User: Which surface of ribosome-associated translation inhibitor RaiA, from a Chlorobiota bacterium, does this nanobody cover?

Target: MKFTITARHFKAWLELQDTLELKAIQFSKAHPHVTSTEVVLSEEHNKEVEFIVHVNHHVLNSKDSGHDFDKAIHAATDKMMAQLRKLREKQSDYRRM

Starting nanobody: QVQLQESGGGLVQPGGSLRLSCAASGSNFIIDEMGWYRQAPGKQREQVATITIDGRTDYADSVKGRFTISRDNAKNTVYLQMNSLKPEDTAVYYCNADIDLPNGELVYSWGQGTQVTVSS

In silico complex, binder last:
Amino acid sequence: MKFTITARHFKAWLELQDTLELKAIQFSKAHPHVTSTEVVLSEEHNKEVEFIVHVNHHVLNSKDSGHDFDKAIHAATDKMMAQLRKLREKQSDYRRM
Amino acid sequence: QVQLQESGGGLVQPGGSLRLSCAASGSNFIIDEMGWYRQAPGKQREQVATITIDGRTDYADSVKGRFTISRDNAKNTVYLQMNSLKPEDTAVYYCNADIDLPNGELVYSWGQGTQVTVSS
Repeated sequence: MKFTITARHFKAWLELQDTLELKAIQFSKAHPHVTSTEVVLSEEHNKEVEFIVHVNHHVLNSKDSGHDFDKAIHAATDKMMAQLRKLREKQSDYRRM
Repeated sequence: QVQLQESGGGLVQPGGSLRLSCAASGSNFIIDEMGWYRQAPGKQREQVATITIDGRTDYADSVKGRFTISRDNAKNTVYLQMNSLKPEDTAVYYCNADIDLPNGELVYSWGQGTQVTVSS
């Protein structure tokens, strides 16, 4: 799986990068065909996290913000996990048509 | 997007040597800094060695004199020569590439890691 972090106008510290990689691994476990996870970080007003996950020919996005990156990551992760679970269920049901 | 692929990990006896390689592929980026990081079970990831595009190096104290980092800018490939290996060097070794874009964006690309095991 490909993993890239883009930090807009600030340096992302190593521990933050490690936390984000753990979430990328979590996404890969939620769906067997995740090919890449891209993360975009911003701190212009609030801490903002966007996940961009490629799954087969689908591109899934989640974005959230908070007072700190931990809150933004948690919220954006929950949104992405919901999308990954829904996509997996839809693909399983397709086989029965 | 820059993709990183590590190779050269394995099992080695104390005092042995390994050479890790990491090739960057993808779009036309100038990679400002490449490096090797490692993570042992239960520990935080730590810097091992880094090298800039103009050849400046930085090493963790624990590996100075034993490890040598080099890069081939034409191939966007970084190497880590690891000599005099110790059981304490056992870890997953990760390749990293840092790109400083003109618009103020900082891009961090990570490889999947390669296991180095030094058995005592």

Reply: It covers the target's first strand, the following loop and part of a helix. CDR3 pairs with the strand, while framework residues reach the helix. Numbering is sequential along each chain, without an antibody scheme. All structures and outcomes here come from computation, not measurement.

User: The starting nanobody is our template. What does E to D at position 105, in CDR3, do?

Reply: E105 lies against target T6 and R8, forming a salt bridge with R8. Computed binding goes up, and this becomes the template. D105 keeps both contacts without the bridge, and binder L106 gains target F10. The shorter side chain may let the loop settle better.

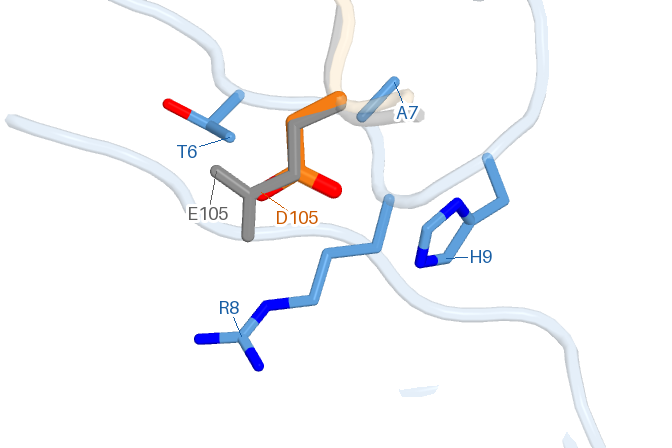
E to D at position 105 near target T6 and R8, with the old side chain gray, the new orange and target residues blue. These views use one predicted model apiece and draw its polar contacts as dashes; the description keeps to bonds found in a majority of the models.

User: Next, D to N at position 105 with L to R at 106?

Reply: D105 touches target T6 and R8; L106 bonds to target A7 through the backbone and rests on F10 and K11. Predicted binding is sharply reduced. R106 loses F10 and brings positive charge near K11. Repulsion is plausible, though removing the acid beside R8 may also matter.

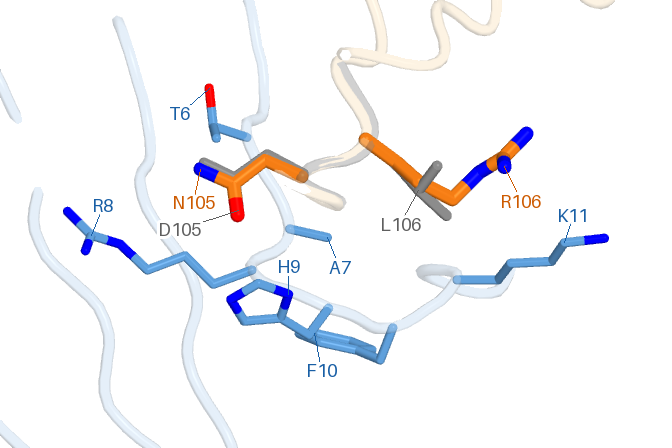
D to N at 105 and L to R at 106, near target R8 and K11.

User: And L to V at position 106 with Y to F at 108?

Reply: L106 covers target F10 and K11. Y108 pairs with target I5, contacts A12 and Q17, and hydrogen-bonds to A12's backbone. The pair is predicted to diminish binding. V106 keeps its contacts, but F108 loses A12, and binder W110 loses target L14 and Q17. The missing hydroxyl is a likely contributor.

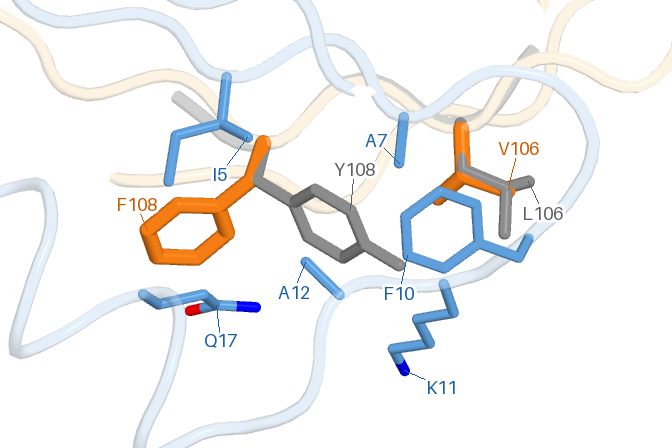
L to V at 106 and Y to F at 108, near target F10 and A12.

User: What about V to S at position 107?

Reply: V107 sits against target T6. Computed binding goes down. Serine only grazes the strand, suggesting that this spot needs more nonpolar bulk.

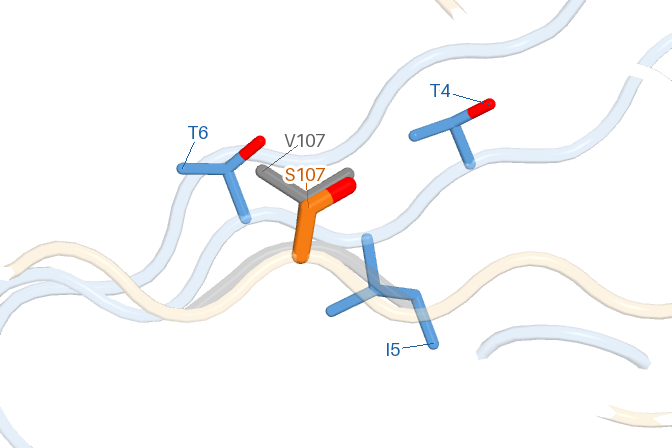
V to S at 107, beside target T6.

User: Suppose we combine D to E at position 105 and V to A at 107?

Reply: Both template residues touch target T6, and D105 also meets R8. This step is predicted to be very damaging. The salt bridge to R8 returns, but alanine scarcely reaches the strand. Reversing the earlier gain probably compounds the lost packing.

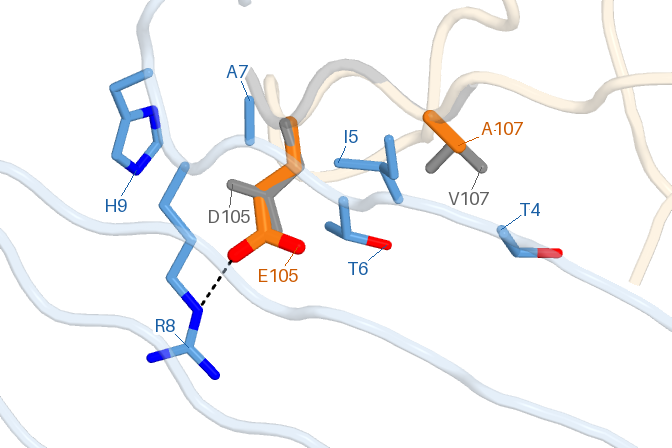
D to E at 105 and V to A at 107, near target T6 and R8.

User: How does Y to F at position 108 fare alone?

Reply: Y108 contacts target I5, A12 and Q17, with its hydroxyl bonded to A12's backbone. Computed binding goes down steeply. Phenylalanine still touches all three but cannot make that bond, which points to the hydroxyl as an anchor. The contacts don't explain why the earlier pairing with V106 costs less.

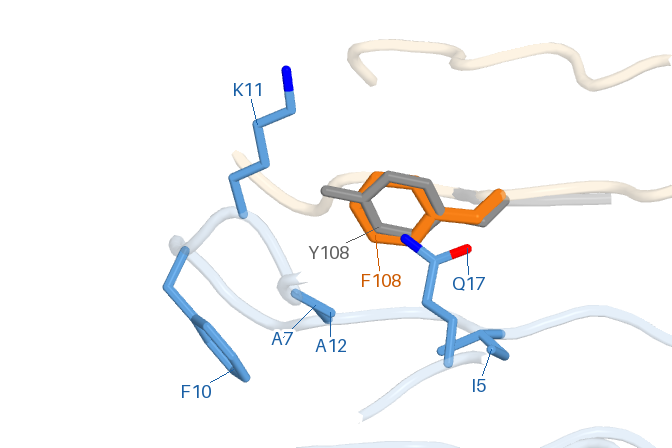
Y to F at 108, near target I5, A12 and Q17.

User: Then L to Q at position 106 with Y to R at 108?

Reply: L106 rests on target F10 and K11, while Y108 spans I5, A12 and Q17. Predicted binding is reduced. Q106 keeps leucine's contacts; R108 hydrogen-bonds to Q17 but gives up the ring's packing and the A12 bond. A flexible, charged chain may fill this space poorly.

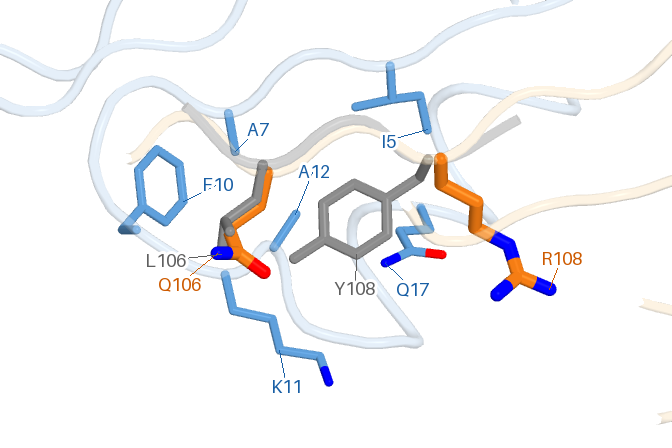
L to Q at 106 and Y to R at 108, near target F10 and Q17.

User: What happens with N to D at position 103 and D to E at 105?

Reply: N103 has a backbone hydrogen bond with target H9, and D105 meets T6 and R8. Together they are predicted to diminish binding. D103 hardly contacts H9, while E105 bridges to R8. Either substitution could be responsible, but that salt bridge again brings no net gain.

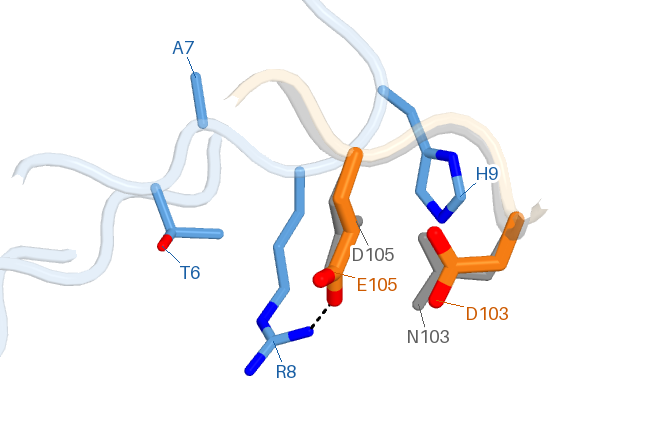
N to D at 103 and D to E at 105, near target R8 and H9.

User: And S to N at position 109?

Reply: S109 only brushes target F3 and T4. The substitution is predicted to be damaging. N109 hydrogen-bonds to T4, but framework Q3 and Q112 lose target K2 and M1, respectively. The larger residue may shift the strand's end.

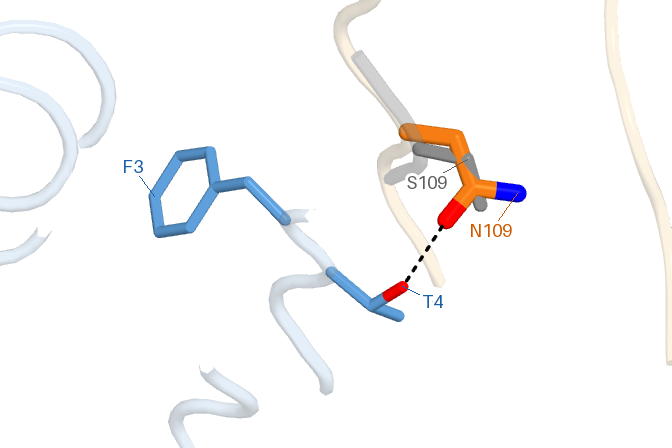
S to N at 109, beside target F3 and T4.

User: What does L to Y at position 106 do?

Reply: L106 pairs with target A7 and lies on F10 and K11. The substitution is predicted to boost binding and joins the template. Tyrosine keeps those contacts, and binder D105 gains a hydrogen bond to target H9's backbone, although some framework contacts disappear. A broad ring probably suits F10 and the nonpolar stem of K11.

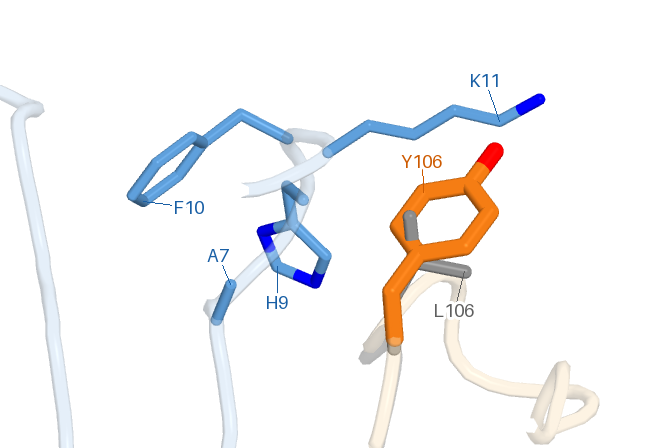
L to Y at 106, near target F10 and K11.

User: Now D to Q at position 105?

Reply: D105 touches target T6 and R8 and bonds to H9's backbone. Computed binding goes down. Glutamine keeps the packing but loses the bond. Since glutamate also trails aspartate, short length seems important here.

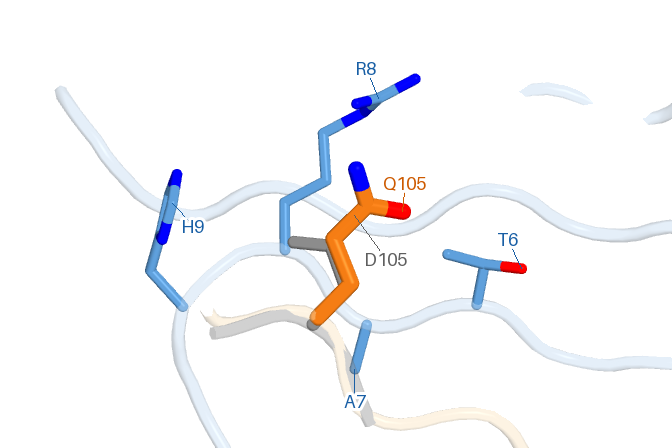
D to Q at 105, near target R8 and H9.

User: How about V to N at position 107 with Y to V at 108?

Reply: V107 meets target T6; Y108 reaches I5, A12 and Q17. Predicted binding is greatly reduced. N107 adds hydrogen bonds to T6 and I5's backbone, but V108 retains only I5. The new bonds apparently cannot replace tyrosine's reach.

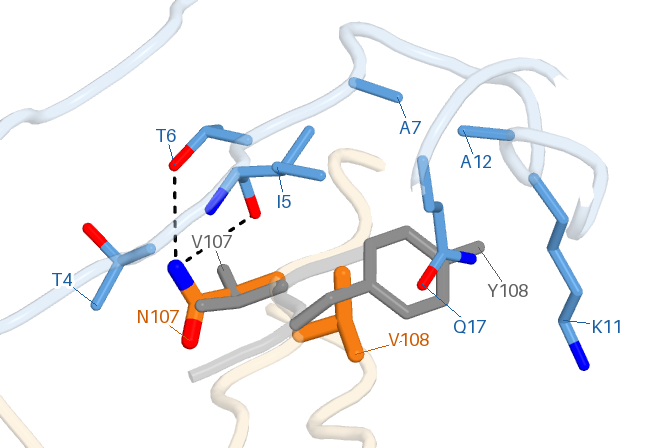
V to N at 107 and Y to V at 108, near target I5, T6 and A12.

User: And Y to L at position 108 with S to G at 109?

Reply: Y108 bonds to target A12 and contacts I5 and Q17, while S109 skims F3 and T4. Computed binding goes far down. Leucine keeps I5 and Q17 but loses A12. Nonpolar bulk seems insufficient, and glycine may also loosen the binder's strand.

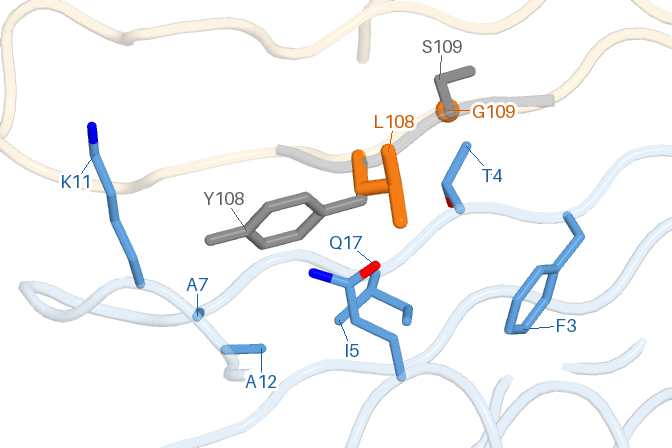
Y to L at 108 and S to G at 109, near target T4 and A12.

User: What about D to E at position 98 with G to Q at 104?

Reply: D98 has no lasting target contact, and G104 pairs with target H9 backbone to backbone. The step is predicted to be advantageous, so both enter the template. E98 forms a salt bridge with target K11, and Q104 keeps the H9 bond. Binder W110 regains target L14 and Q17 but loses F3 and I5. Glutamate's longer reach is a plausible cause, though neither substitution is isolated.

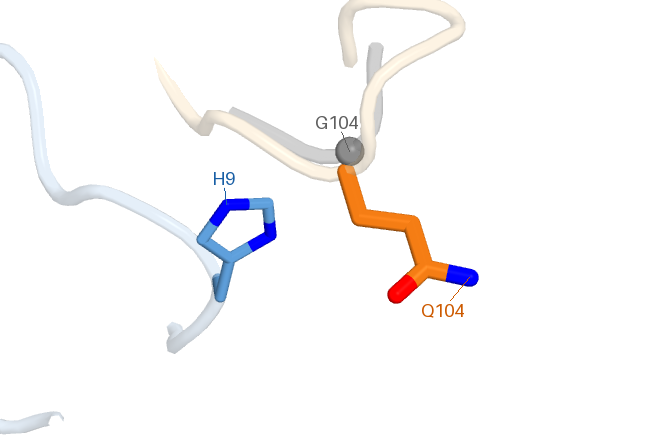
G to Q at 104, beside target H9.

User: Next, D to N at position 100 with S to T at 109?

Reply: D100 grazes target K11, and S109 grazes F3 and T4. Predicted binding is reduced. N100 has no stable contact. T109 packs and hydrogen-bonds with T4, but binder Y37 and W110 lose the helix. Less negative charge near K11 or a shifted framework could explain it.

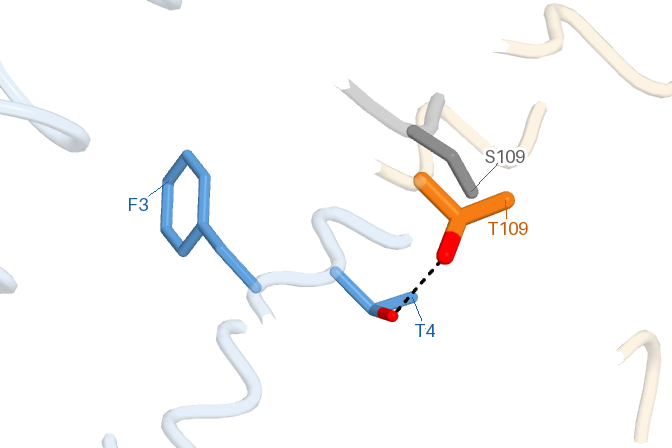
S to T at 109, beside target F3 and T4.

User: And I to E at position 99 with Q to G at 104?

Reply: I99 makes no consistent target contact; Q104 bonds to target H9 through the backbone. Predicted binding is essentially unchanged, and the template stays. E99 finds no partner, and glycine keeps the bond. This hints that E98 matters more than Q104 in the earlier gain.

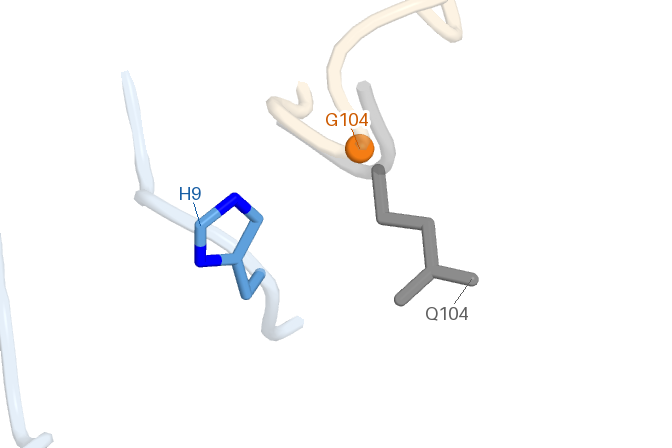
Q to G at 104, beside target H9.

User: What does V to I at position 107 do?

Reply: V107 rests on target T6. The substitution is predicted to be tolerated, without gain, so valine stays. Isoleucine touches the strand only lightly, as serine does, so its better showing may reflect the preference of branched residues for strands.

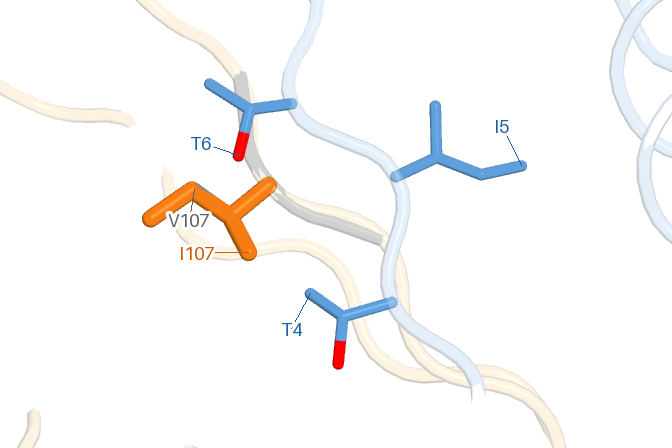
V to I at 107, near target T4, I5 and T6.

User: And Y to I at position 108 with S to R at 109?

Reply: Y108 engages target I5, A12 and Q17; S109 brushes F3 and T4. The pair is predicted to be severely damaging. No reliable bound arrangement emerges, so new contacts cannot be described. Losing tyrosine while crowding its neighbor is a possible cause.

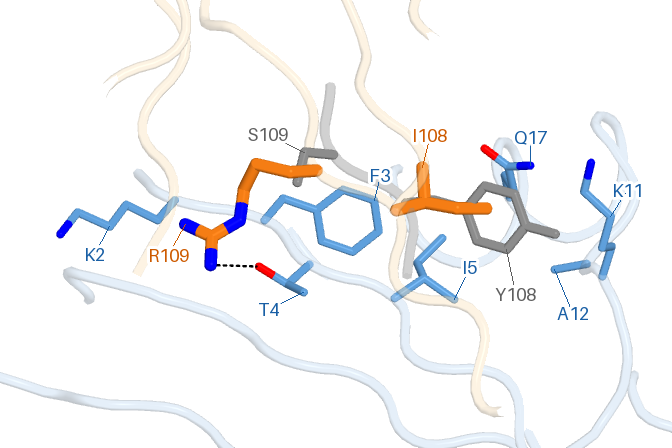
Y to I at 108 and S to R at 109, near target T4, I5 and A12.

User: Which design is best overall, and what does this target want?

Reply: The best carries E98, Q104, D105 and Y106. Its predicted binding is greatly improved over the start, with a confidently modelled interface.

Final nanobody: QVQLQESGGGLVQPGGSLRLSCAASGSNFIIDEMGWYRQAPGKQREQVATITIDGRTDYADSVKGRFTISRDNAKNTVYLQMNSLKPEDTAVYYCNAEIDLPNQDYVYSWGQGTQVTVSS

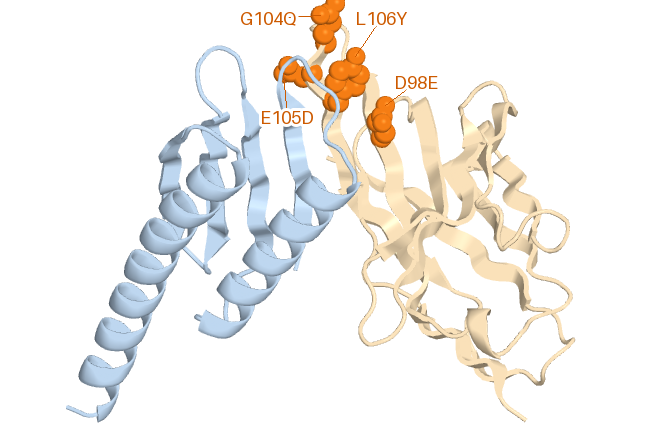
The whole final complex, target pale blue and binder pale orange, with side chains that differ from the start as orange spheres.

The predictions favor a CDR3 whose positions 104, 106 and 108 pair with the backbone of target H9, A7 and I5. They most clearly favor tyrosine at 108, bonded to target A12; every step replacing it lowers computed binding. They also favor short aspartate at 105, tyrosine at 106 over target F10 and K11, valine or isoleucine at 107, serine at 109 and probably glutamate at 98 facing K11. Position 104 appears permissive. Framework Y37, R45 and W110, never varied, cover target helix residues L14, Q17, D18 and E21.

The predictions argue against longer side chains at 105, small ones at 107 and, less certainly, positive charge at 106 or enlarging 109. An added hydrogen bond or salt bridge does not by itself ensure better predicted binding.